The target is an aminotransferase class I/II-fold pyridoxal phosphate-dependent enzyme from Enterobacteriaceae.

Target sequence: MQQCPLVSAQRDMMSAQLTALGFRVAPSCANFLFFDCGQPAAELAQRLLCDGVIIKPWREKGYEHWIRVSVGNEQDNQQFIRSLKRILAEDAA

Starting nanobody binder, numbered sequentially along its chain: QVQLVETGGGLVQPGGSLRLSCTASGFKFSKAQMTWYRQAPGKQRELVAVIFGYGGGTNYTDSVRGRFTISRDNTKNMVYLQMNSLKPEDTAVYYCNVVYSDSWGQGTQVTVSS

Every structure and outcome here is a computed prediction, and none comes from a binding measurement.

## Step 1: phenylalanine 52 to tyrosine

The binder's Phe52, in CDR2, lies against Gly22, Phe23 and Gly38 in the target's loops. Swapping it for tyrosine weakens the modelled interaction, so the starting design remains the parent sequence. Tyr52 keeps those contacts and adds a hydrogen bond to the Gly22 backbone, but the binder's Asn59 loses its packing on the target's Arg24. Accommodating the hydroxyl may cost more than the new bond returns.

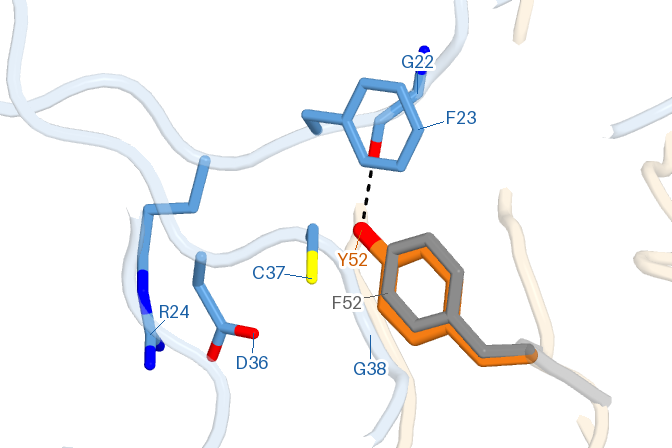
Phenylalanine 52 (gray) to tyrosine (orange), with target residues in blue, including Gly22, Phe23 and Gly38. Dashes in these pictures mark polar contacts in a single prediction; only those that persist from model to model count as bonds in the text.

## Step 2: phenylalanine 52 to lysine

The same ring, resting on the target's Gly22, Phe23 and Gly38, now gives way to a long, positively charged side chain. This swap is strongly disfavored by the calculation and is dropped. No reliable bound arrangement emerges, so there are no new contacts to read. A charge is plausibly hard to bury against backbone and nonpolar surface.

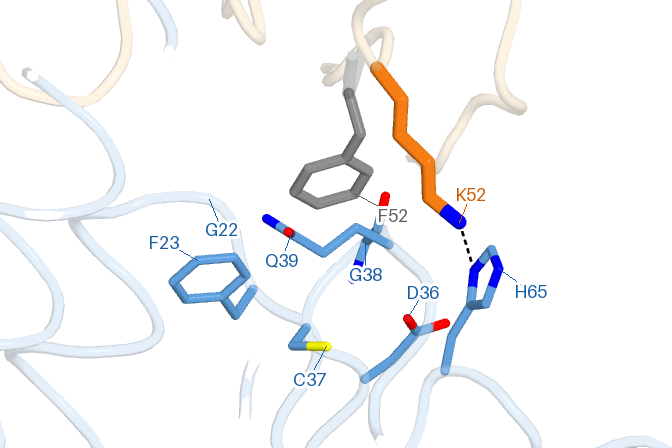
Phenylalanine 52 to lysine, near the target's Gly22, Phe23 and Gly38.

## Step 3: phenylalanine 27 to leucine

In the binder's CDR1, Phe27 only grazes the target's Ala92. Leucine here is predicted to be neutral, and the parent sequence keeps phenylalanine. Leu27 makes the same marginal contact, suggesting that the interface has little need of an aromatic ring at this position.

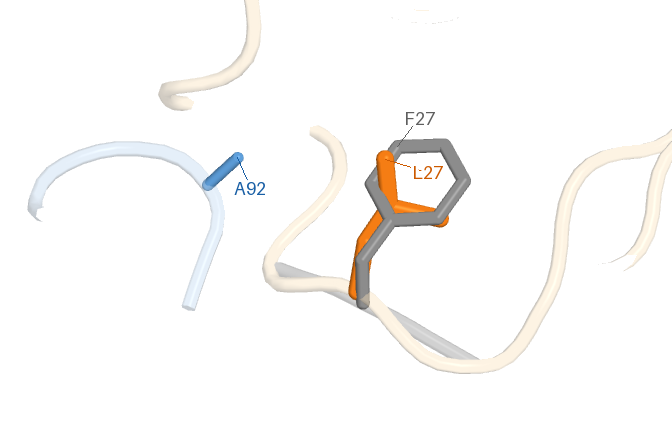
Phenylalanine 27 to leucine, beside the target's Ala92.

## Step 4: lysine 28 to isoleucine

The binder's Lys28, also in CDR1, forms a backbone-to-backbone hydrogen bond with the target's Ala92 and leans on Ala93, the last residue of that chain. The isoleucine variant is inferior by the score and is set aside. Both contacts survive, so they do not explain the loss.

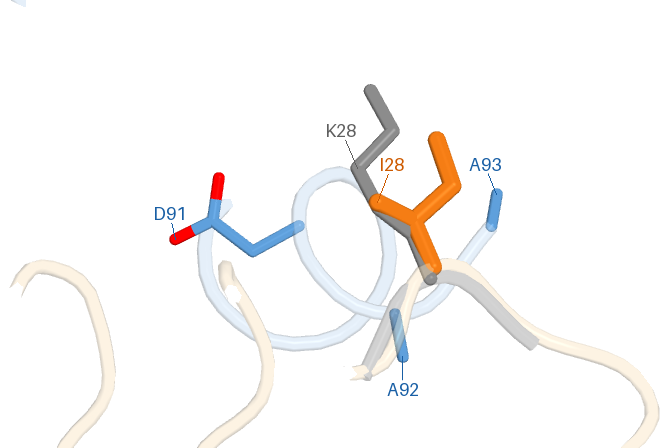
Lysine 28 to isoleucine, with the target's Asp91, Ala92 and Ala93.

## Step 5: tyrosine 54 to histidine

Tyr54, in the binder's CDR2, packs against the target's Gln39 and Asp91 and hydrogen-bonds to Asp91. With histidine, the modelled interaction gets stronger, and this design becomes the parent sequence. His54 has the same partners and also bonds to Asp91. The contacts alone do not account for the gain, though a smaller ring with a nitrogen donor may fit better beside the carboxylate.

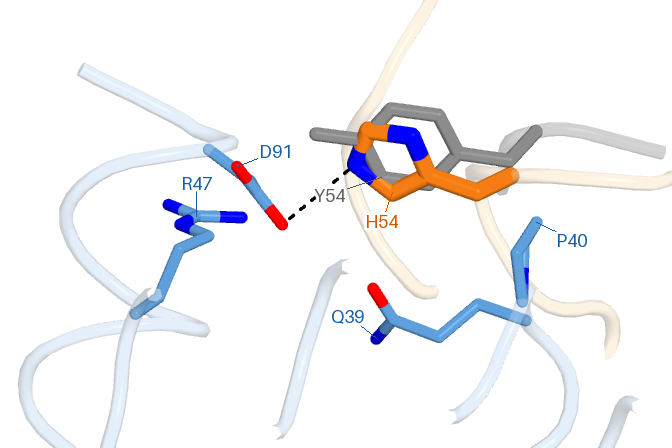
Tyrosine 54 to histidine, among the target's Gln39, Pro40, Arg47 and Asp91.

## Step 6: phenylalanine 27 to tyrosine

In the new parent sequence, the binder's Phe27 rests against the target's Ala92. Adding a hydroxyl to make tyrosine is predicted to be deleterious, so phenylalanine stays. Tyr27 hardly reaches Ala92, and neighboring Lys28 stops packing on it. Elsewhere the binder's Lys31 meets the target's Asp91, and its Tyr100 meets Leu21. A looser hold on Ala92 may outweigh these additions.

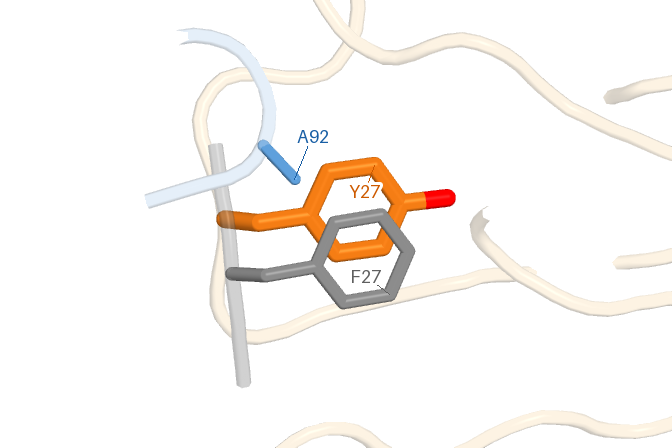
Phenylalanine 27 to tyrosine, next to the target's Ala92.

## Step 7: histidine 54 to phenylalanine

The binder's His54 touches the target's Gln39 and Asp91, with a hydrogen bond to the latter. The calculation disfavors phenylalanine in its place, and histidine is retained. Phe54 still packs on Asp91 but loses both the hydrogen bond and the Gln39 contact. A ring without a polar group seems a poor partner for these polar residues.

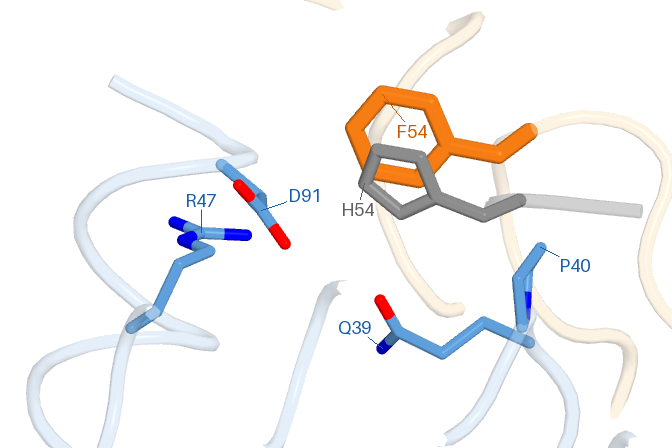
Histidine 54 to phenylalanine, near the target's Gln39 and Asp91.

## Step 8: phenylalanine 52 to proline

The binder's Phe52 now sits against the target's Phe23, Cys37 and Gly38. When proline replaces it, the modelled interaction gets much weaker, and the swap is discarded. Pro52 touches only Gly38. The binder's Gly56 gains a backbone hydrogen bond with Gly38, and its Tyr100 picks up the target's Leu21 and Leu88, but these do not compensate. Proline restricts the backbone and lacks an amide hydrogen, so it may distort CDR2.

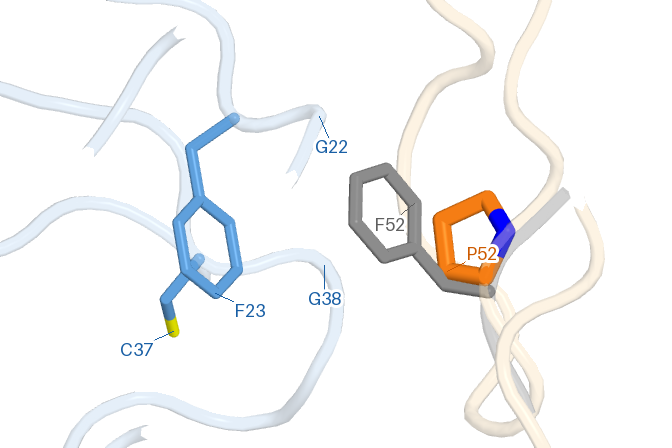
Phenylalanine 52 to proline, with the target's Phe23, Cys37 and Gly38.

## Step 9: phenylalanine 52 to isoleucine

Isoleucine offers a branched, nonpolar alternative to the binder ring that contacts the target's Phe23, Cys37 and Gly38. It is far inferior by the score, leaving the parent sequence unchanged. The complex cannot be placed with confidence, so any explanation is tentative. Branching close to the backbone may be awkward here, and hydrophobicity alone appears insufficient.

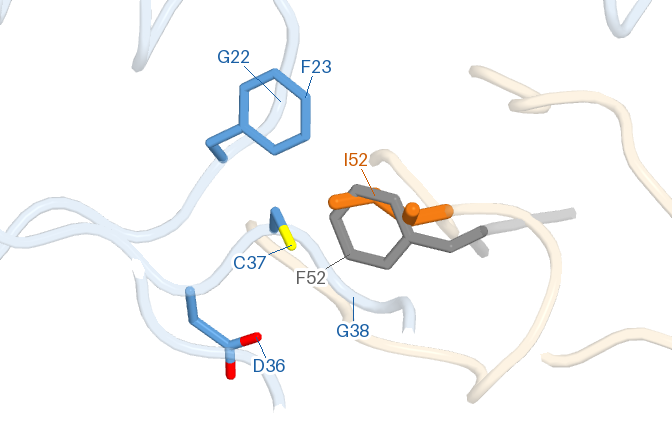
Phenylalanine 52 to isoleucine, facing the target's Phe23, Cys37 and Gly38.

## Step 10: phenylalanine 52 to serine

Here a small polar residue replaces the binder's Phe52, which packs on the target's Phe23, Cys37 and Gly38. The swap is predicted to be beneficial and joins His54 in the parent sequence. Ser52 touches Gly38 and hydrogen-bonds to its backbone. The binder's Gly57 also forms a backbone bond with Gly38, and its Lys31 packs on the target's Asp91. A short hydroxyl side chain probably lets CDR2 settle against the target loop while supplying a bond of its own, a combination the earlier residues here could not offer.

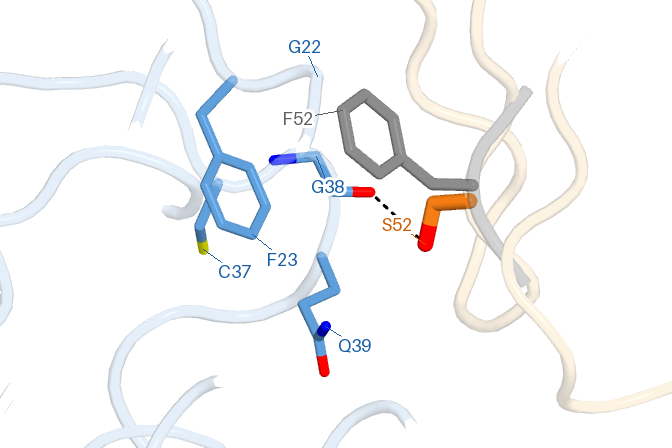
Phenylalanine 52 to serine, near the target's Phe23, Cys37 and Gly38.

## Step 11: histidine 54 to methionine

The binder's His54 still packs on the target's Gln39 and Asp91 and bonds to Asp91. Methionine makes the modelled interaction weaker and is not kept. Met54 merely brushes the target's Gly38, Gln39, Pro40, Arg47 and Asp91. Like phenylalanine, it has no donor for the carboxylate, which supports the idea that this hydrogen bond matters.

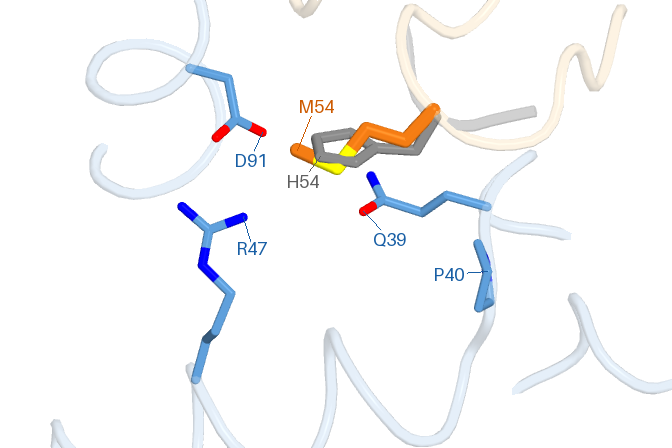
Histidine 54 to methionine, among the target's Gln39, Pro40, Arg47 and Asp91.

## Step 12: asparagine 59 to threonine

Asn59, in the binder's CDR2, hydrogen-bonds to the backbone of the target's Gly22 and Phe23 and lies against Arg24. Threonine is disfavored by the calculation, so asparagine remains. Thr59 preserves the Arg24 contact but makes neither hydrogen bond. Although it is polar, its shorter side chain probably cannot reach the backbone as the amide does.

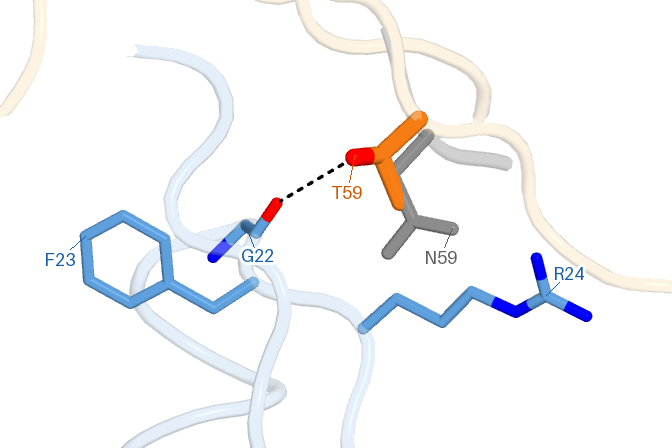
Asparagine 59 to threonine, beside the target's Gly22, Phe23 and Arg24.

## Step 13: serine 52 to lysine

The binder's Ser52 sits on the target's Gly38 and bonds to its backbone. Exchanging it for lysine is predicted to be highly deleterious, and serine stays. As in step 2, the model finds no dependable way to seat the binder. The likely difficulty is again a long, charged side chain in a close approach to the target's backbone.

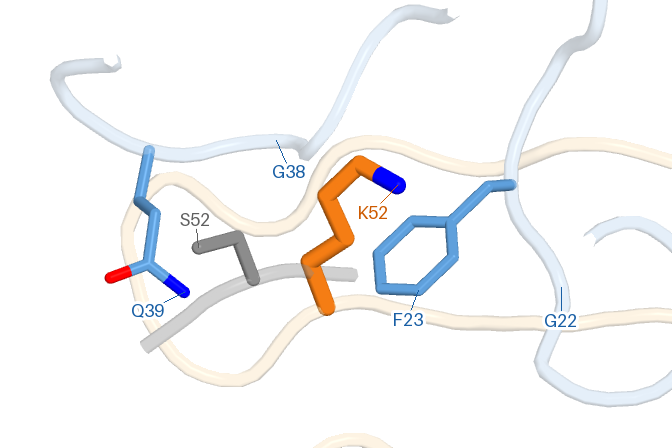
Serine 52 to lysine, with the target's Gly22, Phe23, Gly38 and Gln39.

## Step 14: tyrosine 100 to leucine

In the parent sequence, Tyr100 of the binder's CDR3 packs on the target's Ala89. The leucine variant is superior by the score and is carried forward with Ser52 and His54. Leu100 contacts the target's Leu21 and Lys85 instead, both in helices. A compact aliphatic side chain may nestle better than tyrosine between a leucine and the hydrocarbon stem of a lysine.

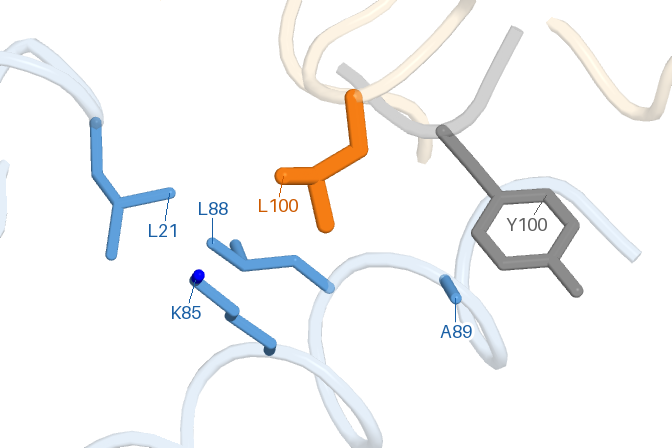
Tyrosine 100 to leucine, among the target's Leu21, Lys85, Leu88 and Ala89.

## Step 15: lysine 28 to isoleucine

This swap returns in the updated parent sequence, where the binder's Lys28 packs on the target's Ala92 and shares a backbone hydrogen bond with it. The modelled interaction again gets weaker, and lysine is kept. Ile28 retains both contacts and adds the target's Ala93, while the binder's Phe27 gains packing on Ala92. The contacts therefore give no reason for the loss. A branched, nonpolar residue may suit this spot near the target's chain end poorly.

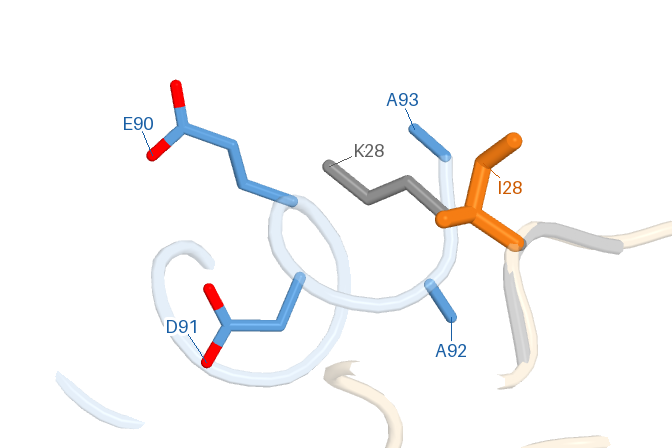
Lysine 28 to isoleucine, near the target's Glu90, Asp91, Ala92 and Ala93.

## Step 16: lysine 28 to asparagine

Asparagine, polar but uncharged, now replaces the binder's Lys28, which both packs on the target's Ala92 and bonds to it through the backbone. The swap is predicted to be neutral, and the parent sequence stands. Asn28 reproduces both contacts. Together with the isoleucine results, this suggests that polarity helps here but a positive charge is dispensable.

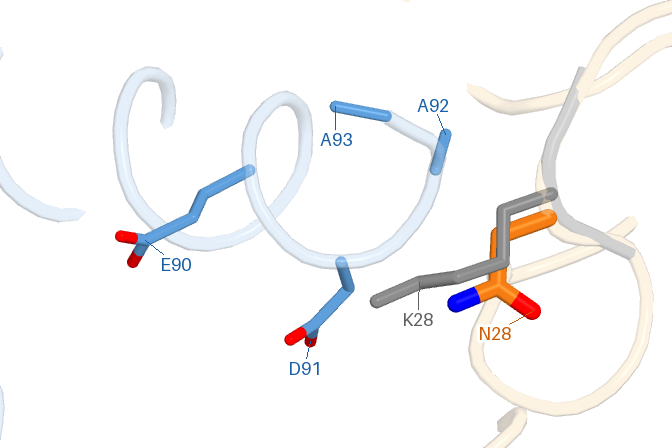
Lysine 28 to asparagine, near the target's Glu90, Asp91, Ala92 and Ala93.

## The resulting design and the target's preferences

The best design carries three swaps: phenylalanine 52 to serine, tyrosine 54 to histidine and tyrosine 100 to leucine. It is far superior to the starting design by the score, and its interface is predicted with confidence.

Final sequence: QVQLVETGGGLVQPGGSLRLSCTASGFKFSKAQMTWYRQAPGKQRELVAVISGHGGGTNYTDSVRGRFTISRDNTKNMVYLQMNSLKPEDTAVYYCNVVLSDSWGQGTQVTVSS

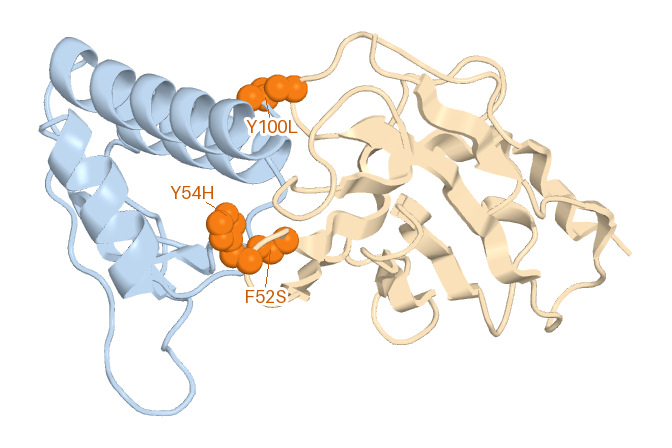
The whole final complex, with the target in pale blue, the binder in pale orange and the side chains that differ from the start as orange spheres.

The predictions favor a CDR2 that hydrogen-bonds to the target's loop backbone. Binder position 52 does best with small, polar serine, which joins Gly57 in bonding to the target's Gly38. Position 59 prefers asparagine, whose amide reaches the target's Gly22. Position 54 favors a ring that can hydrogen-bond to the target's Asp91, with histidine ahead of tyrosine.

In CDR3, the predictions favor leucine at position 100 against the target's Leu21 and Lys85. In CDR1, position 28 holds the target's Ala92 through the backbone and accepts polar lysine or asparagine, while position 27 tolerates phenylalanine or leucine.

Other binder contacts were never varied, so their preferences are unknown: Lys31 with the target's Asp91, Ala32 with Ala92, Gln33 with the Leu21 backbone, Val50 with Gly22 and Val99 with Leu88. The binder's framework Arg65 also sits near the target's Arg24, a possible repulsion that remains untested.

The calculation argues most strongly against lysine, proline and isoleucine at binder position 52. It also disfavors tyrosine at 27 or 52, isoleucine at 28, nonpolar side chains at 54 and threonine at 59. Several of these swaps add contacts, so extra contact alone is a poor guide to predicted binding at this site.